Researcher: The target is chemotaxis protein CheW from Acetobacteraceae, possibly one domain of the full protein.
Target sequence: MSLEEKKQTDGQVNGVSPVSSGGREQMIIFTVGEQRYCIPILSIKEIREFEDPTYLPHCPAYVEGAINIRGNIVTVVNLANYLGTAPQADNERRVVIIIEDGASRATCGLLVDSVIGITEIALDEIQPISVDGGAAELSGLVSIGERVIRILRLDTVLSRLLGDQAVSTAAG
Starting binder, a 63-residue minibinder: NQEELEELKEELKQLKREALEAYIEFMNKNRGKDRAAIEFFQEVFRFLKKMLEMVKEMEKEEQ

Backbone model:
Amino acid sequence: MSLEEKKQTDGQVNGVSPVSSGGREQMIIFTVGEQRYCIPILSIKEIREFEDPTYLPHCPAYVEGAINIRGNIVTVVNLANYLGTAPQADNERRVVIIIEDGASRATCGLLVDSVIGITEIALDEIQPISVDGGAAELSGLVSIGERVIRILRLDTVLSRLLGDQAVSTAAG
Amino acid sequence: NQEELEELKEELKQLKREALEAYIEFMNKNRGKDRAAIEFFQEVFRFLKKMLEMVKEMEKEEQ
């Protein structure tokens, strides 16, 4: 009964991959205030529900504190404070996204208001953001379903955290 | 070889995406209940991270 019809998966013309050209990246989408942000899923070590962290003295105001992850101390960055925006008022859904920079192995937690989901973006659809635009924390914008998603520049976040902690220590 | 490493790397990336999607759905529905399930997902993420690092090290040695 089954017909001999060949699958539409005969991608001999596109044997490499239907989406390999131009590069694509899997991104996690999350909210901070009323804005949507994303980062690559390959930068994520794990995701945890937010619990009050241990207070860290002499840290920048955007540092929420530290948490212990299996014996490793991870600094938690409050992204709303870091970005200078108001968080959502009812934050029972807050999570901490633990990230690691592949080159430096630097690690931190990003406190966000909620996680929406994962999507794939085409790298050639990203609208780059100039650092002169006052958005050094963002590498670009992408439109998904009439919404603008802000791409967070993780290396900048990590570098600023380390630099601000070093300056704070030296001053005080 | 190089082609096999690239295919394995892509499969591991796909598994990571699927695990994260499952975990996000789980969190949205359960709101932190079932600690055993949460720990299971964290073990999966830790395992996948280790595998991706191992493939990356093997790629360096092939270069």
């Amino acid at each position: 009964m089954s017909l001999e019809e060949k699958k539409q998966t005969d991608g001999q013309v596109n044997g490499v991959s239907p989406v390999s050209s131009g590069g694509r990246e899997q991104m996690i989408i999350f909210t901070v205030g009323e804005q949507r942000y994303c980062i690559p899923i390959l930068s994520i070590k794990e995701i945890r529900e937010f619990e009050d962290p241990t207070y860290l003295p002499h840290c920048p105001a955007y540092v929420e504190g530290a948490i212990n992850i299996r014996g490793n101390i991870v600094t938690v960055v409050n992204l709303a404070n870091y970005l200078g925006t108001a968080p959502q008022a009812d934050n029972e859904r807050r999570v901490v996204i633990i990230i690691e920079d592949g080159a430096s192995r630097a690690t931190c937690g990003l406190l966000v208001d909620s996680v929406i989901g994962i999507t794939e973006i085409a790298l050639d659809e990203i609208q780059p953001i100039s650092v002169d635009g006052g958005a050094a924390e963002l590498s670009g914008l992408v439109s998904i379903g009439e919404r603008v998603i802000r791409i967070l520049r993780l290396d900048t976040v990590l570098s600023r955290l380390l630099g601000d902690q070093a300056v704070s220590t030296a001053a005080g | 070889n190089q082609e096999e490493l690239e295919e394995l790397k892509e499969e591991l990336k796909q598994l990571k995406r699927e695990a994260l999607e499952a975990y996000i759905e789980f969190m949205n529905k359960n709101r932190g209940k079932d600690r055993a399930a949460i720990e299971f997902f964290q073990e999966v993420f830790r395992f996948l991270k280790k595998m991706l690092e191992m493939v990356k090290e093997m790629e360096k040695e092939e270069q």
Both the complex structures and the judgements of binding drawn from them are computed, not measured.

Researcher: Take L20R+Y23R, both on the binder's helix 1. L20 lies against the target's I41 and I118. Y23 rests on the target's I47 and hydrogen-bonds to its backbone. If the parent sequence acquires both, which direction would predicted binding move?

Modeller: Downward, most likely, and by a large margin. The parent sequence stays as it is. The model doesn't settle on a reliable pose, so there are no new contacts to read. A plausible reason is that two charged side chains replace largely nonpolar ones facing isoleucines, but the pair can't be separated.

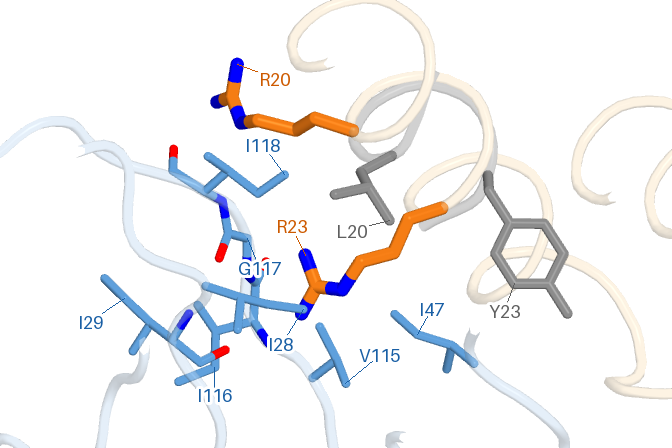
L20R+Y23R laid onto the earlier design's pose, with old side chains gray, new ones orange and target residues including I47 and I118 blue. In every panel, a dashed line is a polar contact in that particular model; a bond that most other predictions lack is treated as absent in the text.

Researcher: Next, I24T+R46E. On helix 1, I24 nestles against the target's V115 and I118. On helix 2, R46 lies along the target's R70, despite their like charges. Does this pair reduce the binder's predicted affinity?

Modeller: Yes, it reduces it, and heavily, so neither substitution is kept. Again the predicted pose is too uncertain to interpret. T24 is smaller and more polar than isoleucine, which may cost some nonpolar contact, but the candidate doesn't show how much either substitution contributes.

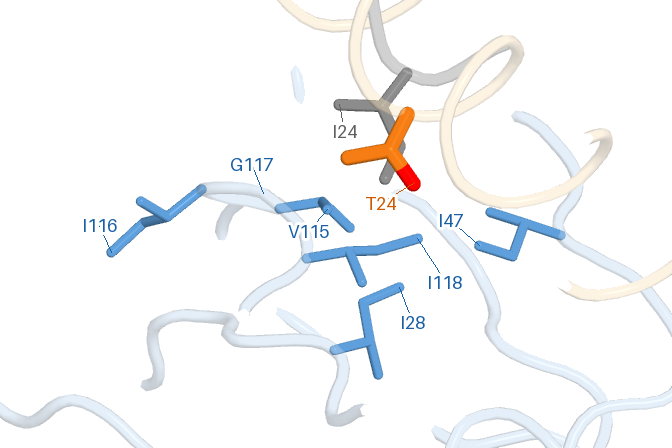
Close-up of I24T beside target residues including V115 and I118.

Researcher: Now I24L+Q42A. I24 has the same V115 and I118 contacts as before. Q42, on helix 2, touches the target's E46 and hydrogen-bonds to the backbone of the target's I47. Sort it into one of three bins: stronger predicted binder, weaker, or no change.

Modeller: No change, as predicted, and the parent sequence carries on without them. L24 keeps both of I24's contacts, as might be expected of a similar-sized nonpolar side chain. A42 only grazes the target's E46 and R70, and the binder's M27 loses its contact with the target's I47. Why those losses don't show in the ranking is unclear.

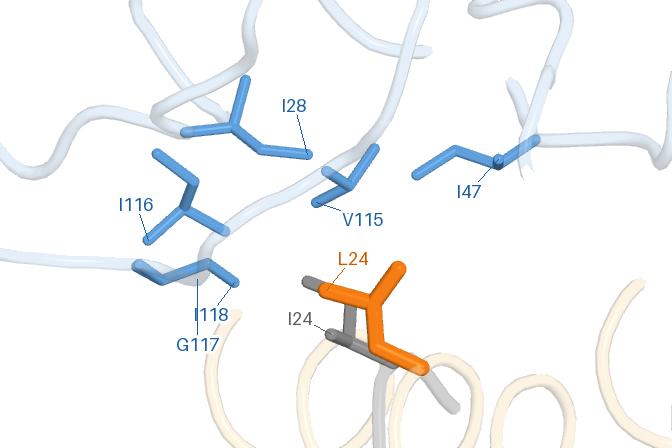
Close-up of I24L beside target residues including V115 and I118.

Researcher: Q42E alone, then. It replaces the same Q42, with its E46 contact and its hydrogen bond to the I47 backbone. Where does the variant land in predicted binding relative to the parent sequence?

Modeller: Below it, so Q42 remains. The pose isn't dependable enough to show what E42 does. One likely problem is charge: the substitution puts a negative side chain where the neutral glutamine had met the target's negative E46.

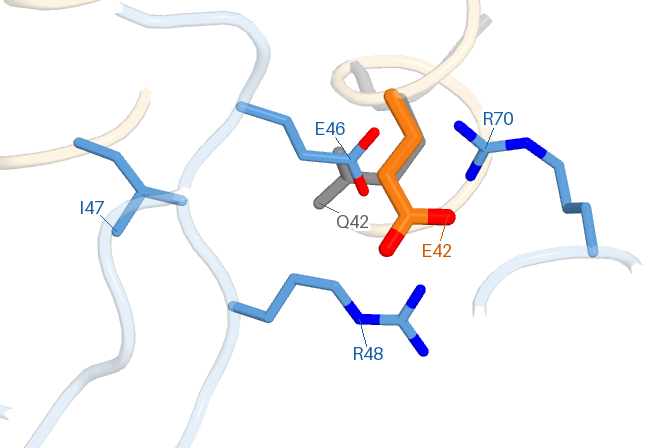
Close-up of Q42E beside target residues including E46 and I47.

Researcher: Back to helix 1 for R17D. R17 lies over the target's Q26 and I118, both on strands. Is this something I'd regret ordering, going by predicted binding?

Modeller: Probably; predicted binding gets worse, and R17 stays. No trustworthy new contacts emerge. The substitution swaps a long, positive side chain for a short, negative one, so lost reach, lost charge or both could be responsible.

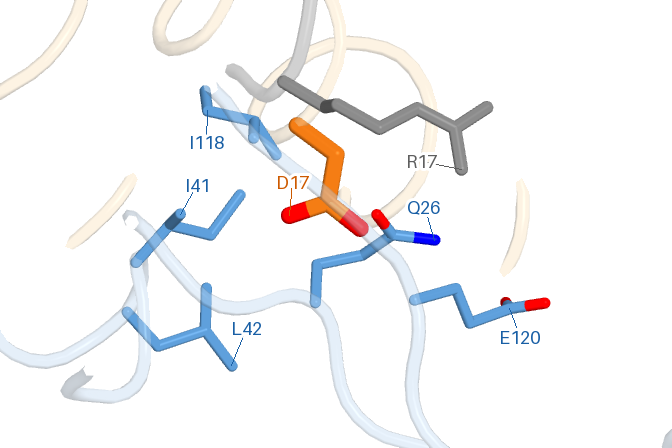
R17D laid onto the earlier design's pose, near target residues including Q26 and I118.

Researcher: R17M keeps much of the length but drops the charge, at the same place over Q26 and I118. What's the predicted binding outcome?

Modeller: A reduction, so the parent sequence still has R17. The contacts of M17 can't be read with confidence. Since methionine is long and nonpolar, length and greasiness alone don't appear to replace arginine here; the missing positive charge may matter.

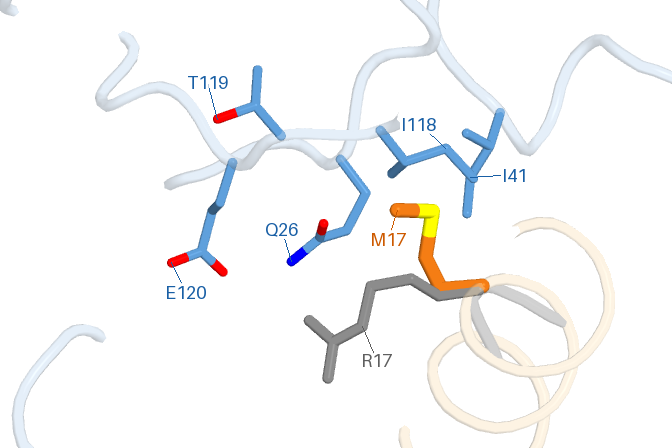
R17M laid onto the earlier design's pose, near target residues including Q26 and I118.

Researcher: What about G32F? G32 sits in the loop between the binder's helices, where its own backbone hydrogen-bonds to the target's E49. If the parent sequence acquires the phenylalanine, which way would predicted binding go?

Modeller: Probably nowhere; it stays flat, and G32 is retained. F32 does gain contact with the target's R48, E49 and V95, but the backbone hydrogen bond is no longer seen. Nearby, the binder's M27 trades the target's V95 for V115, and the binder's F45 comes away from the target's E46. The new aromatic surface may simply be offset by what is lost.

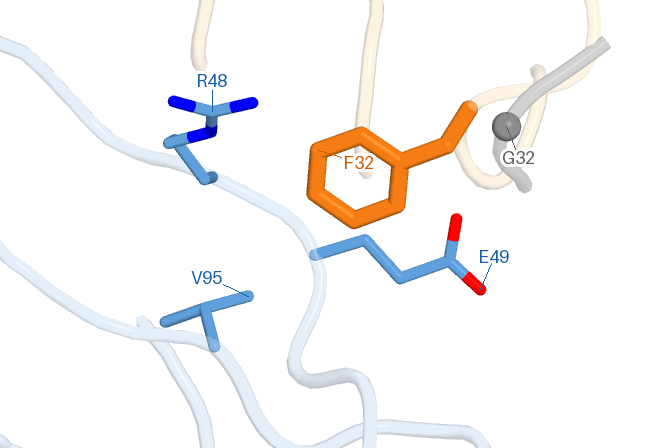
Close-up of G32F beside the target's R48, E49 and V95.

Researcher: One more at position 17: R17Q, polar but uncharged, again in place of the arginine over Q26 and I118. Does it reduce the binder's predicted affinity?

Modeller: Yes, it reduces it, this time by a lot. R17 stays. The pose is again unreliable. Aspartate, methionine and glutamine differ in size and polarity, but none is positively charged, so the lost charge is the reason that fits all three.

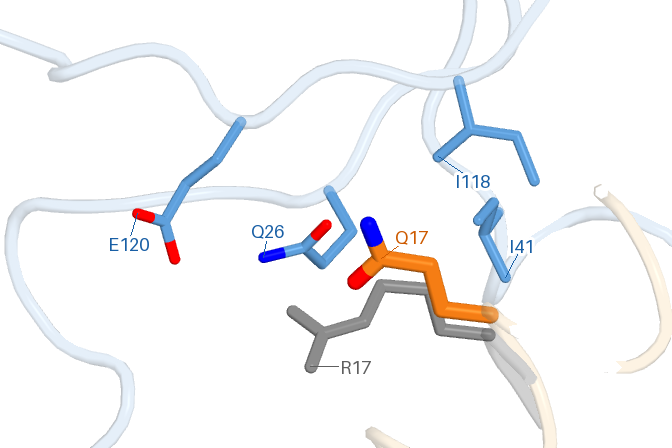
R17Q laid onto the earlier design's pose, near target residues including Q26 and I118.

Researcher: K13I+K49R next. K13, on helix 1, touches the target's L42. K49, on helix 2, contacts the target's K45, forms a salt bridge with the target's E100 and sits near the like-charged R105. Stronger predicted binder, weaker, or no change?

Modeller: Stronger binder, by a large predicted margin. Both substitutions are carried forward into a new parent sequence. I13 still meets L42, now with a nonpolar side chain that suits a leucine. R49 keeps its contact with K45, though the E100 salt bridge isn't seen in this pose, and the binder's K16 no longer touches L42. The gain belongs to the pair, since neither is tested alone.

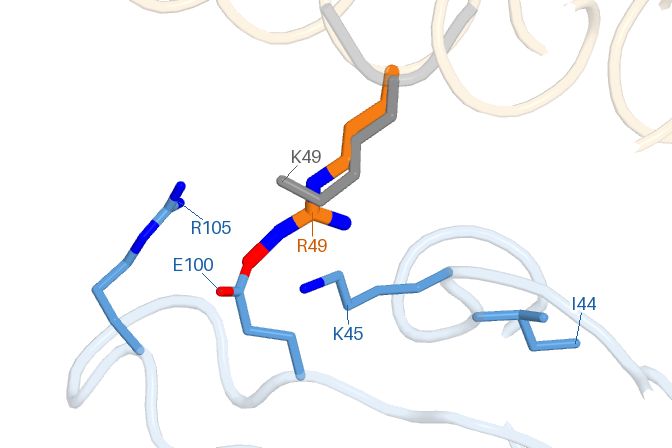
Close-up of K49R beside target residues including K45, E100 and R105.

Researcher: On that new parent sequence, try Q42N. Q42 still contacts the target's E46 and hydrogen-bonds to the I47 backbone. Where does this candidate land in predicted binding?

Modeller: Above it, a plain improvement, so N42 joins the parent sequence. The shorter asparagine keeps both of glutamine's interactions, consistent with a neutral, polar side chain suiting this spot. Elsewhere, the binder's I24 gains the target's G117, while L20 loses I44 and M27 loses E49. Those contacts don't clearly explain why asparagine outranks glutamine.

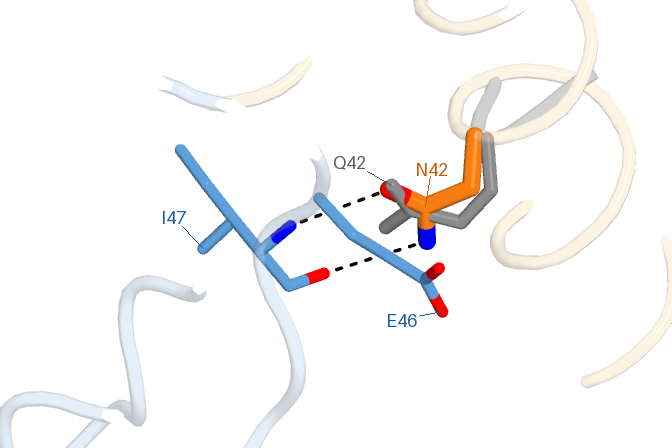
Close-up of Q42N, with the old binder laid onto the new pose, beside the target's E46 and I47.

Researcher: E21I+N28W, both on helix 1. E21 rests on the target's I118, and N28 makes only slight contact with the target's R93 and V115. Is this one I'd regret ordering, on predicted binding?

Modeller: Probably; predicted binding gets much worse, and neither is kept. No pose is firm enough to show where I21 or W28 goes. The much bulkier tryptophan may not fit, but that is a guess, and the two effects can't be told apart.

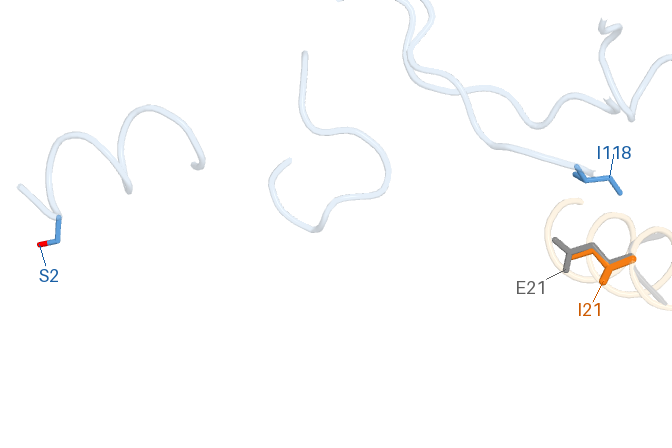
Close-up of E21I beside the target's S2 and I118.

Researcher: Then Y23M by itself. Y23 still lies on the target's I47 and hydrogen-bonds to its backbone. What's the predicted binding outcome?

Modeller: An improvement, and M23 is carried forward. It gives up the hydrogen bond but keeps the contact with I47, while the binder's R49 loses its contact with the target's K45. A flexible, nonpolar side chain may suit isoleucine well enough to make up for the lost hydrogen bond.

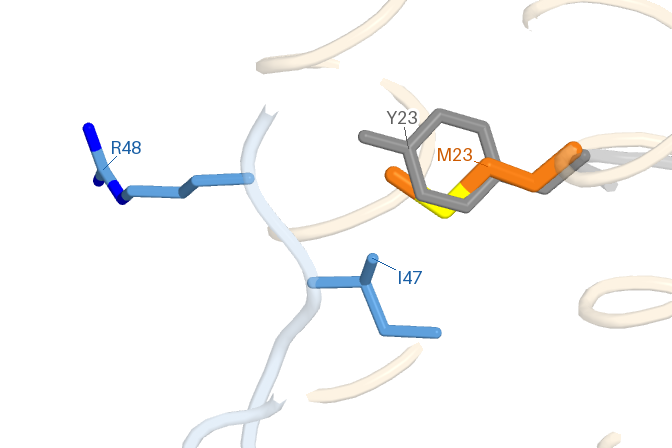
Close-up of Y23M beside the target's I47 and R48.

Researcher: D34Y is in the loop, where D34 has no lasting contact with the target. If the parent sequence acquires it, which direction would predicted binding move?

Modeller: Downward, most likely, and sharply, so D34 stays. Y34 makes no lasting target contact either, and the only listed change is a gain, the binder's I24 reaching the target's I28. The contacts don't explain this drop.

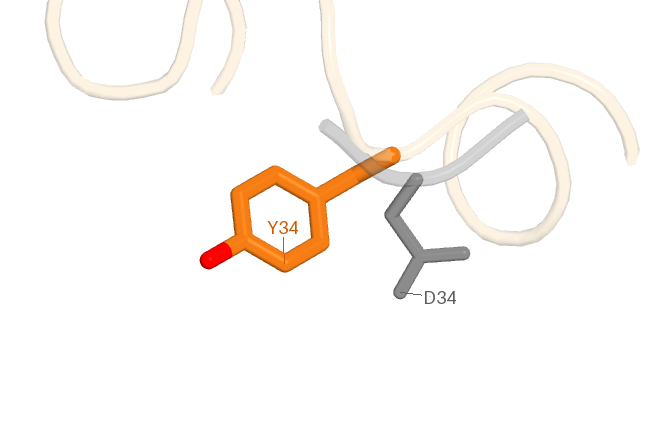
Close-up of D34Y, with no target residue close enough to be drawn.

Researcher: And I38R, on helix 2? I38 only brushes the target's I47. Does the substitution reduce predicted affinity?

Modeller: Yes, it reduces it, by a wide margin, and I38 is kept. R38 forms a salt bridge with the target's E51 but also comes near the like-charged R48. Meanwhile the binder's R31 loses its salt bridge with the target's E49 and its hydrogen bond to the R93 backbone, and I24 loses G117. The one new salt bridge may not repay those losses.

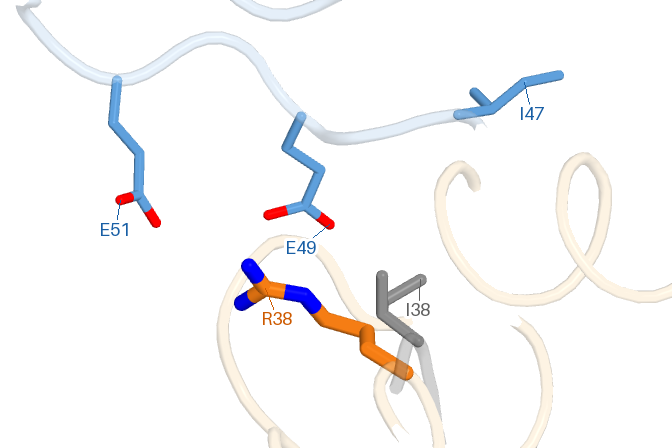
Close-up of I38R beside the target's I47, E49 and E51.

Researcher: Further along helix 2, E53R. E53 forms a salt bridge with the target's R105. Stronger predicted binder, weaker, or no change?

Modeller: No change, by prediction, and E53 stays. R53 now faces R105 with the same charge, although the binder's R49 regains contact with the target's K45. That regained contact might offset the lost salt bridge, but the evidence is thin.

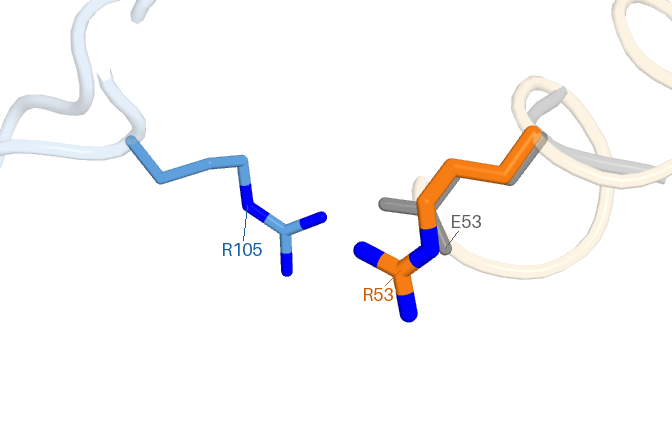
Close-up of E53R beside the target's R105.

Researcher: E53R+E59Q, then. E53 has that same salt bridge with R105, and E59, also on helix 2, has no steady contact with the target. Where does it land in predicted binding?

Modeller: On par, so the parent sequence keeps both glutamates. Here R53 pairs with the target's E100 while staying near R105, and R49 again touches K45. Q59 still has no steady contact. Having both charges within reach may be why position 53 tolerates either sign.

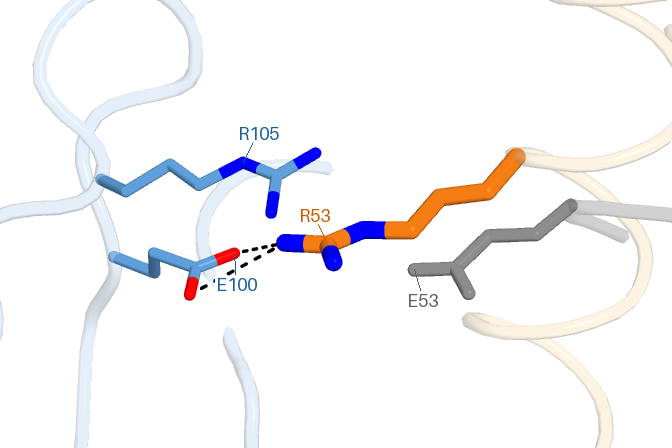
Close-up of E53R, from the candidate that also carries E59Q, beside the target's E100 and R105.

Researcher: Which sequence stands as the overall best?

Modeller: The parent sequence with K13I, K49R, Q42N and Y23M, predicted to be far better than the start.
Final sequence: NQEELEELKEELIQLKREALEAMIEFMNKNRGKDRAAIEFFNEVFRFLRKMLEMVKEMEKEEQ

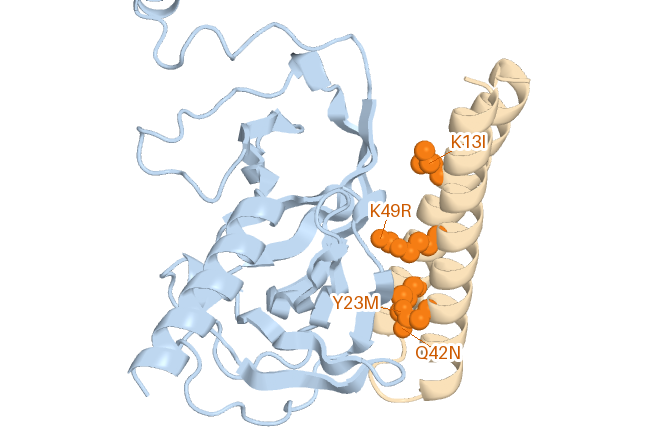
The whole final complex, target pale blue and binder pale orange, with the side chains that differ from the start as orange spheres.

Researcher: So what does this target want from a binder?

Modeller: The predictions favor a mostly nonpolar face on helix 1. In the final model, the binder's I13, L20, M23, I24 and M27 meet a target surface that includes I41, L42, I47, V115 and I118. Leucine looks acceptable at 24. Arginines at 20 and 23 fare badly together, so charge there looks risky.

Position 17 is the exception on that face: it wants arginine, and all three uncharged or negative replacements are predicted to be worse. At 42, a neutral amide is favored, asparagine over glutamine, while glutamate is disfavored. Alanine passes there only alongside I24L, so that hydrogen bond may not be essential.

At 49, arginine is a reasonable choice and pairs with the target's E100 in the final model, but its benefit was never separated from that of I13. Position 53 seems to accept either charge, and phenylalanine at 32 brings no predicted gain. The predictions also advise against tyrosine at 34 and arginine at 38, even though neither original side chain makes much contact with the target.